# Shaping a minibinder against an ArnR1-like winged helix-turn-helix protein

The target is an ArnR1-like winged helix-turn-helix domain-containing protein from Thermoprotei.

Target sequence: MKKRSRISIIYDILSYIEREGGEVLATRLATATGLAYDRLVKILDELNDKNIVHMIVDERSRRVKITDKGLVLLKRIRDLKDLLKDLGIDIG

Starting binder sequence: DDEVEELIEKLEFVSDYAEYVKDIRKNNGDEEEYKEAKKILKQVFRKLLYIFDEDFFKDEDEEEQ

A model of the two together, with the target as the first chain:
């Protein structure tokens, strides 16, 4: 299995949240992105600190919601990814 | 003051350059200009990847090893 670049990991996280309607359980996100849960939570904490996502934690669950800033970031990454793909450049 | 806004601006810059590279091929196929522009694009994209790694390089699992 080839190691994903950091930008690809962030893209996979944000794009999945967007596809699920903007909010998703962290356990479901870990499965969808192929990340160990503890590693995903550390990444989500960083994204939360930067206001890219909001963490919603209660006694039974951890949910993550993409912010408006996160949606802008996602769009920019997606646009670049698509342009580079047309030129035969993989983001990793 | 916003690290994410700077990252977004850099993503836009690299995307604009990628669009320029695509336009070279689309417009008249100057192969040497295209090859050089694509080389520069790869260089600026690689610099962008380093920013992602530094800005989001808080993976404690990597640091503990």
């Amino acid at each position: 299995m080839k190691k994903r670049s950091r930008i690809s990991i962030i893209y996979d996280i944000l794009s999945y949240i967007e596809r699920e309607g903007g909010e998703v359980l962290a356990t479901r996100l870990a499965t969808a992105t192929g990340l160990a849960y503890d590693r995903l939570v550390k990444i989500l904490d960083e994204l939360n600190d930067k206001n890219i996502v909001h963490m919603i934690v209660d006694e039974r669950s951890r949910r993550v919601k993409i912010t408006d800033k996160g949606l802008v970031l996602l769009k920019r990454i997606r646009d670049l990814k698509d342009l580079l793909k047309d030129l035969g450049i993989d983001i990793g | 003051d916003d690290e994410v806004e700077e990252l977004i601006e850099k993503l836009e810059f690299v995307s604009d350059y990628a669009e320029y590279v695509k336009d070279i091929r689309k417009n008249n196929g100057d192969e040497e200009e295209y090859k050089e522009a694509k080389k520069i694009l790869k260089q600026v994209f690689r610099k962008l990847l380093y920013i992602f790694d530094e800005d989001f390089f808080k993976d404690e699992d990597e640091e503990e090893q």

The 65-residue binder lays two helices against the target. The first runs from target K50 and K69 past R76 to L80, L83 and L87. The second returns across target I89, L84 and I7, ending in an acidic tail.

All structures and effects on binding here are a model's predictions, not measurements. Each trial alters the template, the best design so far. Target residues are labelled as such, and all others are the binder's.

## Trial 1: E to K at position 12, K to I at position 22, D to I at position 59

E12 and K22 form salt bridges with target R76 and D86 respectively, while D59 grazes target R6 and E46. Predicted binding is improved, and this becomes the template. Both bridges go, but R25 takes over at target D86. I22 lies against target L83 and L87, and I59 finds target I43, so added hydrophobic contact may explain the gain.

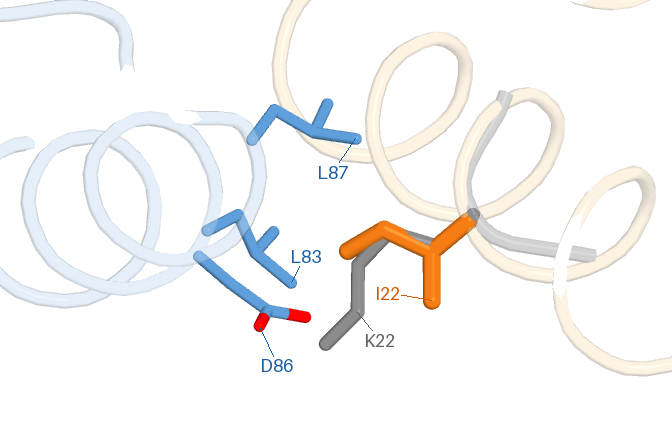
K to I at position 22 beside target L83, D86 and L87, with the old side chain gray, the new orange and target residues blue. In every panel, a dashed line is a polar contact in that particular model; a bond that most other predictions lack is treated as absent in the text.

## Trial 2: D to A at position 2, L to I at position 7, L to R at position 11

D2 has no steady partner, L7 touches target L73, and L11 rests on target R76 and I77. Predicted binding is sharply reduced, with no reliable placement of the binder. A positive charge beside target R76 is the likeliest cause.

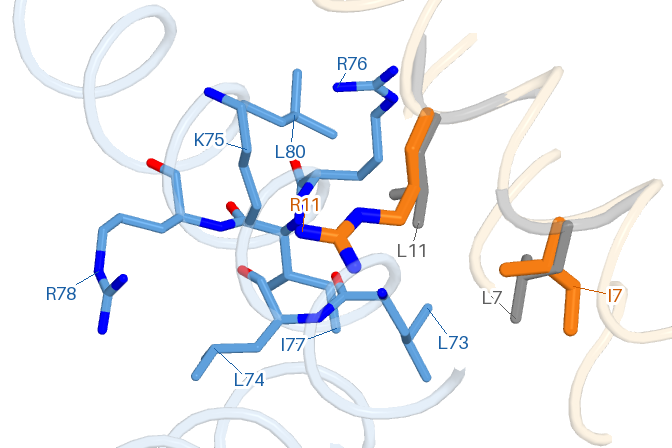
L to R at position 11 and L to I at position 7, overlaid on the template's pose near target L73, R76 and I77.

## Trial 3: L to I at position 41, F to Y at position 45, I to L at position 59

L41 contacts target L84 and I89; F45, target L80, L84 and I91; and I59, target I43. The variant is predicted to bind much more weakly. I41 nearly loses its partners, while L59 adds contacts. Y45 hydrogen-bonds to the backbone of target I91, but its hydroxyl may disturb this greasy patch.

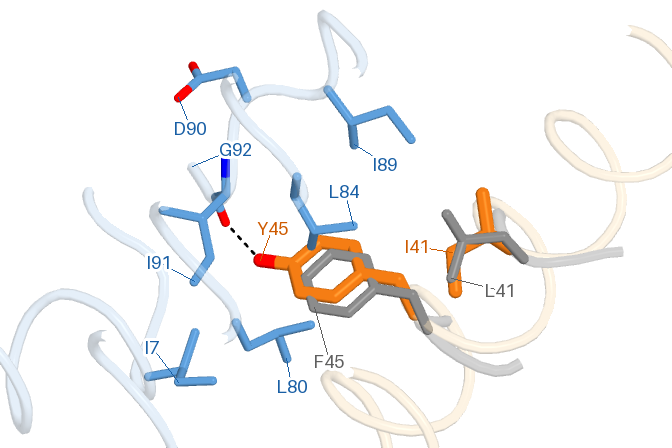
F to Y at position 45 and L to I at position 41 near target L80, L84, I89 and I91.

## Trial 4: S to K at position 15, L to R at position 41

S15 skims target R76, D79, L80 and L83, and L41 meets target L84 and I89. These swaps are predicted to impair binding severely, leaving the pose uncertain. Both put long, charged side chains near leucines, where shedding water is probably costly.

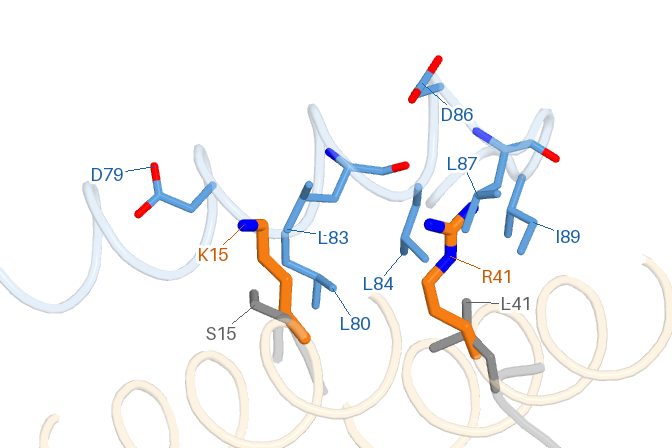
L to R at position 41 and S to K at position 15, overlaid on the template's pose near target L80, L83, L84 and I89.

## Trial 5: F to M at position 52, K to E at position 58

F52 covers target I7 and I10, and K58 brushes target E46. Predicted binding is essentially unchanged, so the template stays. M52 retains only target I7, and E58's backbone hydrogen-bonds to target E46. Flexible, nonpolar methionine seems an adequate substitute.

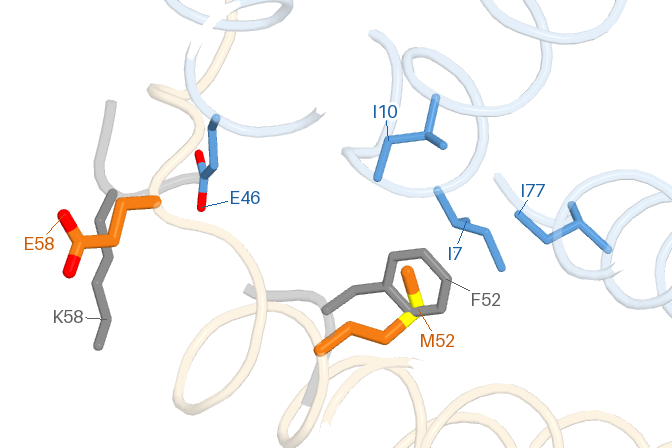
F to M at position 52 and K to E at position 58 near target I7, I10 and E46.

## Trial 6: V to I at position 4, A to N at position 18, E to Q at position 60

V4 nestles among target K50, I52 and K69, A18 touches target L83, and E60 scarcely reaches target R39. The design is far inferior by the score and has no dependable pose. Crowding at position 4 or 18 is plausible but unconfirmed.

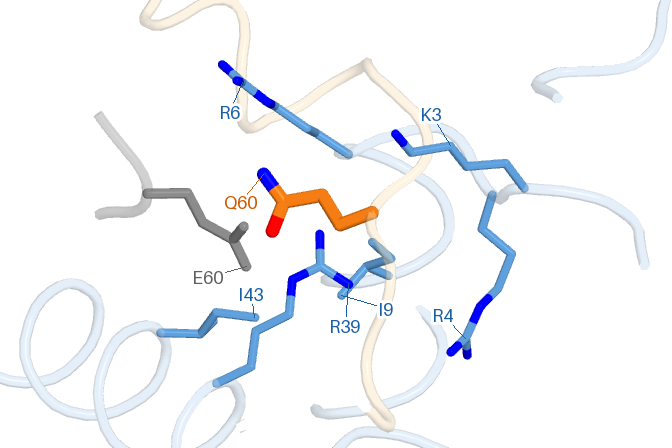
E to Q at position 60, overlaid on the template's pose near target R6, R39 and I43.

## Trial 7: V to I at position 14, I to R at position 59

V14 sits on target L80, and I59 on target I43. Predicted binding holds about level, and neither swap is kept. I14 preserves its contact. R59 forms salt bridges with target E46 and D49 while F57 covers target I43, perhaps an even exchange.

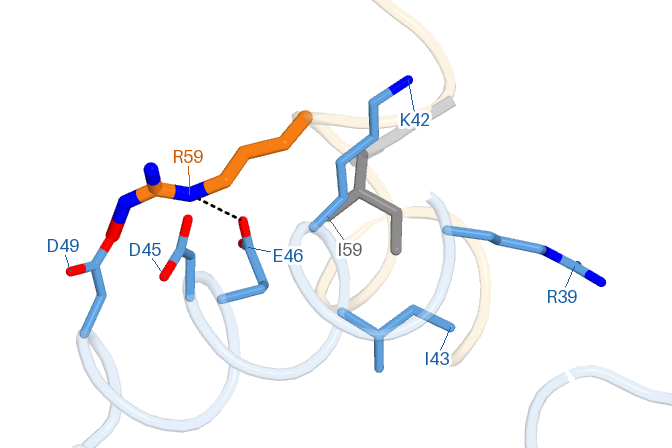
I to R at position 59 near target I43, D45, E46 and D49.

## Trial 8: K to E at position 12, K to M at position 38, L to I at position 41

K12 touches target R76, and L41 target L84 and I89. K38 contacts target I89 and L87, hydrogen-bonding to the latter's backbone. The variant is comparable by the score and is set aside. E12 regains its salt bridge, M38 loses the hydrogen bond, and I41 holds target L84. Isoleucine's acceptability here shifts suspicion in trial 3 toward the other swaps.

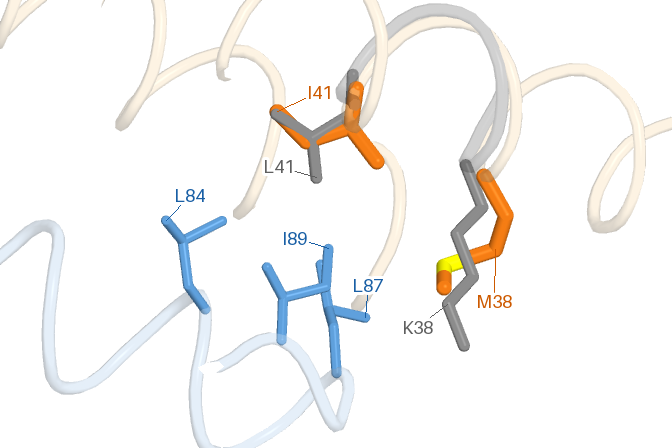
L to I at position 41 and K to M at position 38 near target L84, L87 and I89.

## Trial 9: E to D at position 19, F to L at position 45, F to Y at position 52

E19 touches target L83; F45, target L80, L84 and I91; and F52, target I7 and I10. Predicted binding is reduced. D19 keeps its contact, but L45 misses target L80 and Y52 has no steady partner. Thinner hydrophobic coverage probably explains the loss.

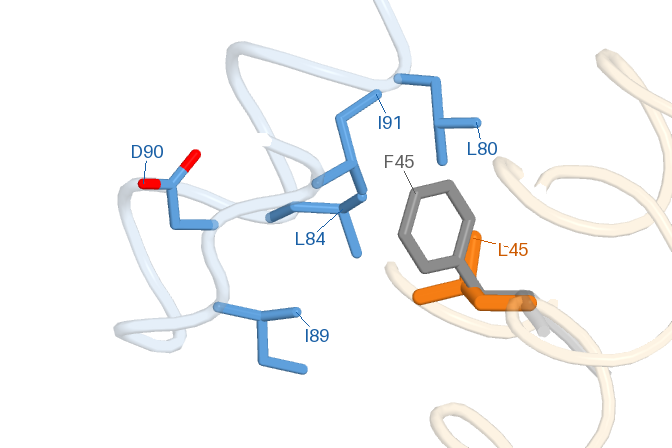
F to L at position 45 near target L80, L84 and I91.

## Trial 10: F to I at position 56, F to Q at position 57

F56 leans on target K50, and F57 on target I10. The pair is predicted to impair binding. I56 shifts to target R6, which Q57 only grazes, and several first-helix contacts disappear. At least one ring may help seat the binder.

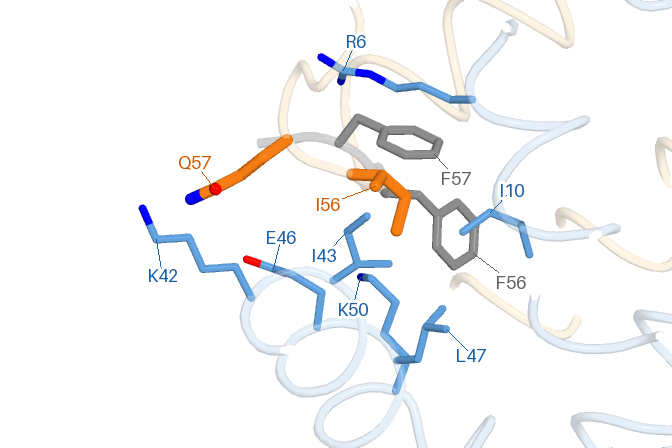
F to I at position 56 and F to Q at position 57 near target R6, I10 and K50.

## Trial 11: E to D at position 3, A to Y at position 18, F to L at position 52

E3 pairs with target K50, A18 meets target L83, and F52 spans target I7 and I10. Much weaker binding is predicted. D3 keeps its salt bridge, L52 holds only target I7, and Y18 hydrogen-bonds to target D86. I8, L11 and E19 all lose contacts, suggesting that the bulky ring displaces the first helix.

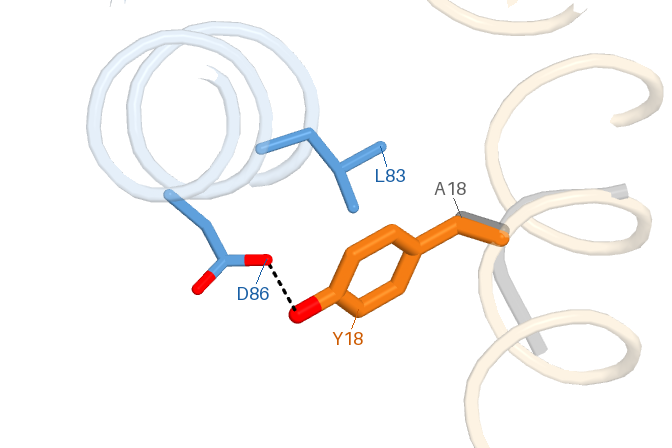
A to Y at position 18 near target L83 and D86, with the old binder overlaid on the new pose.

## Trial 12: S to A at position 15, L to E at position 41, E to W at position 60

S15 lightly touches the target helix around L80, L41 contacts target L84 and I89, and E60 skims target R39. Predicted binding falls steeply, and no convincing pose emerges. Together with trial 4, this suggests that position 41 tolerates neither charge, although other swaps accompany both.

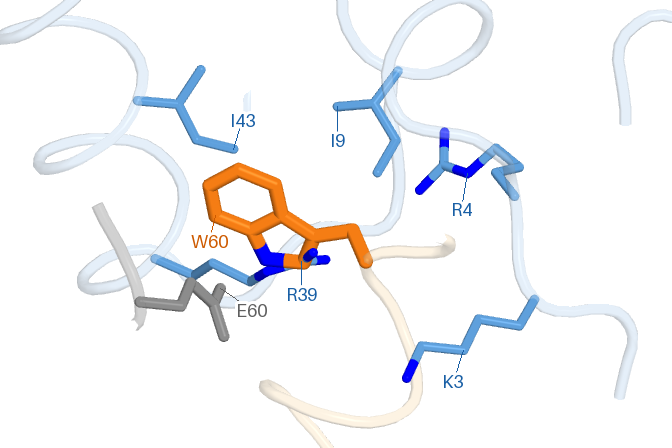
E to W at position 60, overlaid on the template's pose near target R4, R39 and I43.

## Trial 13: D to V at position 55, E to D at position 62

Neither D55 nor E62 touches the target steadily. The design is predicted to bind more tightly and becomes the template. V55 rests on target K50, with a backbone hydrogen bond. D62 forms salt bridges with target R4 and R39 and touches target K3 and I9. R25 loses target D86, but the tail's closer fit to this basic patch probably compensates.

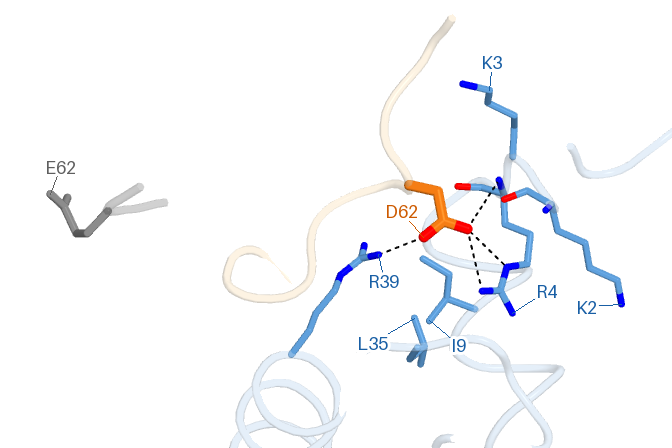
E to D at position 62 near target K3, R4, I9 and R39, with the old binder overlaid on the new pose.

## Trial 14: L to R at position 11, K to R at position 58

L11 lies on target R76 and I77, and K58 contacts target E46, partly through its backbone. Predicted binding is greatly reduced. R58 loses its partner, and R11 leaves target I77 and sits close to the like charge of target R76. Repulsion would fit trial 2 as well.

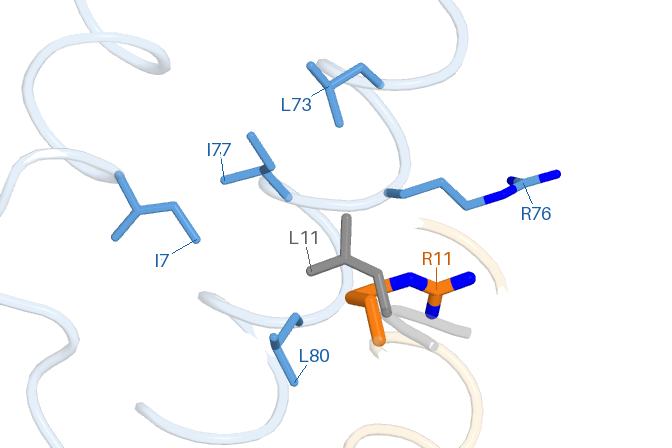
L to R at position 11 near target R76, I77 and L80.

## Trial 15: A to I at position 18, I to L at position 59, E to P at position 60

A18 touches target L83; I59, target R6, I10, I43 and E46; and E60's backbone hydrogen-bonds to target R39. The variant is markedly inferior by the score. L59 preserves its contacts, while P60 touches target R39 and I43 but loses the hydrogen bond. I18 reaches target L84 and L87 as L11 and K38 lose contacts, again hinting at crowding.

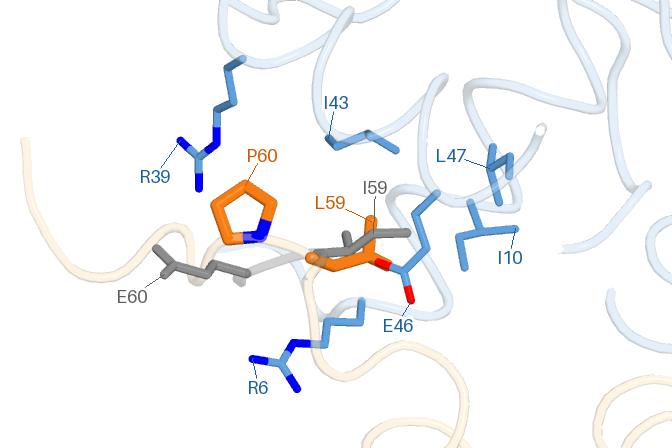
I to L at position 59 and E to P at position 60 near target R6, I10, R39 and I43.

## Trial 16: L to Y at position 11, K to L at position 42

L11 contacts target R76 and I77, and K42 target I89. The design is predicted to bind more weakly. Both replacements keep these partners, and Y11 adds target L80, yet the tail loses contacts with target E46. Tyrosine may be too large, though the contacts offer no clear explanation.

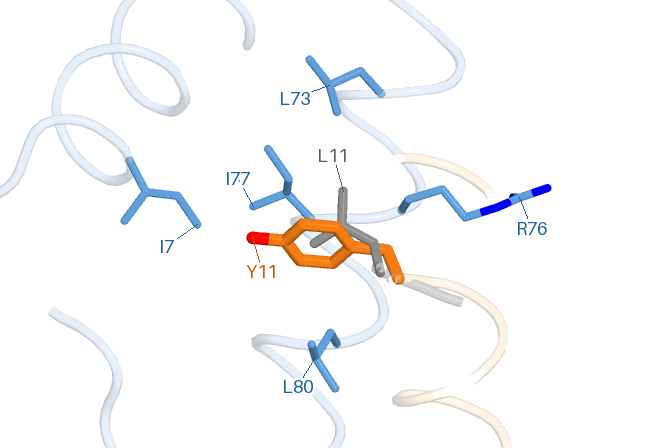
L to Y at position 11 near target R76, I77 and L80.

## Trial 17: D to Y at position 61, E to M at position 63

D61 touches target S5 and R39 and forms a salt bridge with target R6, while E63 grazes target K3. Predicted binding barely moves, and the template stands. M63 only brushes target M1. Y61 lies against target R6, perhaps offsetting the lost bridge.

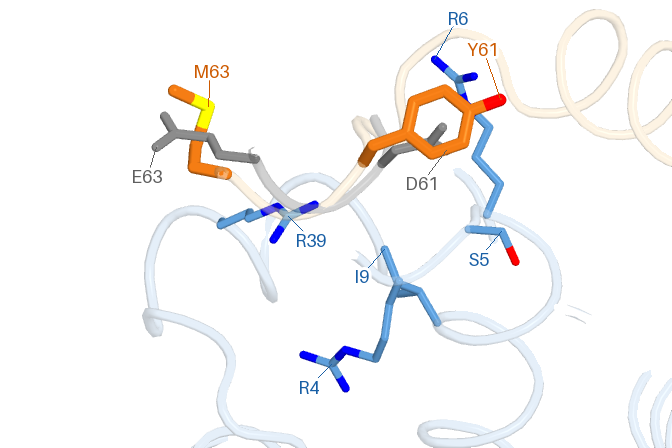
D to Y at position 61 and E to M at position 63 near target S5, R6 and R39.

## Trial 18: E to D at position 19, Q to L at position 65

E19 touches target L83, and Q65 has no steady partner. Predicted binding is about unchanged, so neither swap carries forward. D19 keeps its contact, and L65 reaches target M1. Trial 9's loss therefore more likely comes from the phenylalanine swaps.

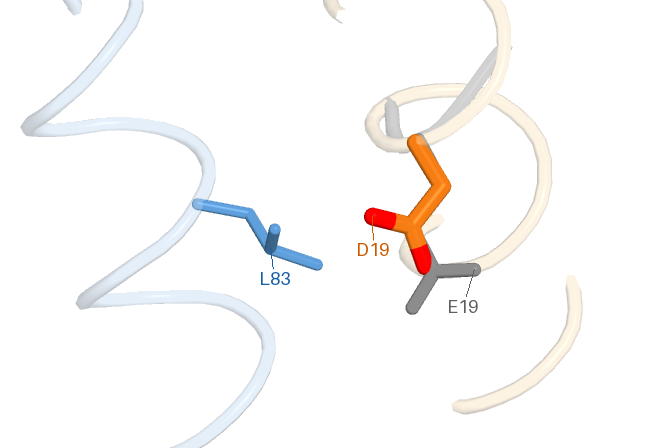
E to D at position 19 beside target L83.

## Trial 19: D to N at position 53, I to M at position 59

D53 forms a salt bridge with target R6, and I59 contacts target R6, I10, I43 and E46. The variant is equivalent by the score, and the template is retained. N53 loses the bridge but keeps a backbone hydrogen bond, and M59 preserves its contacts, suggesting that this charge is dispensable.

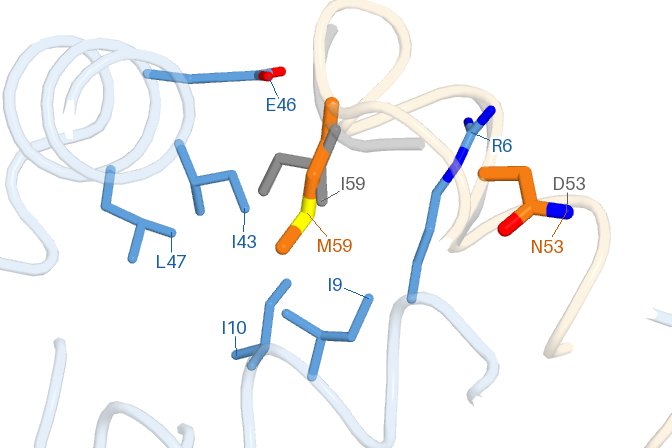
I to M at position 59 and D to N at position 53 near target R6, I10, I43 and E46.

## The final design

The best design comes from trial 13 and carries K12, I22, V55, I59 and D62. It is predicted to bind much more tightly than the start, with a confidently modelled interface.

Final sequence: DDEVEELIEKLKFVSDYAEYVIDIRKNNGDEEEYKEAKKILKQVFRKLLYIFDEVFFKIEDDEEQ

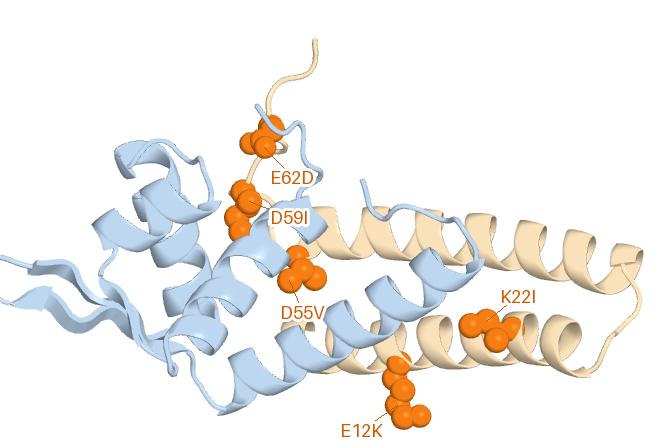
The final complex, with the target pale blue, the binder pale orange and side chains that differ from the start as orange spheres.

## What this target wants

Because swaps come in groups, single-position preferences remain inferences. The predictions favor well-fitted nonpolar side chains along the target's hydrophobic strip: leucine at 11 against target I77, valine or isoleucine at 14, small alanine at 18 against target L83, and isoleucine at 22. On the second helix they favor leucine or isoleucine at 41, phenylalanine at 45 over target L80, L84 and I91, and phenylalanine or methionine at 52.

In the tail region, they favor valine at 55, the rings at 56 and 57, isoleucine or methionine at 59, and aspartate at 62 between target R4 and R39. Salt bridges from positions 12, 53 and 61 appear optional.

They disfavor arginine or tyrosine at 11, larger residues at 18, either charge at 41, and tyrosine at 45 or 52. A new contact seems of little value when it unsettles the packing around it.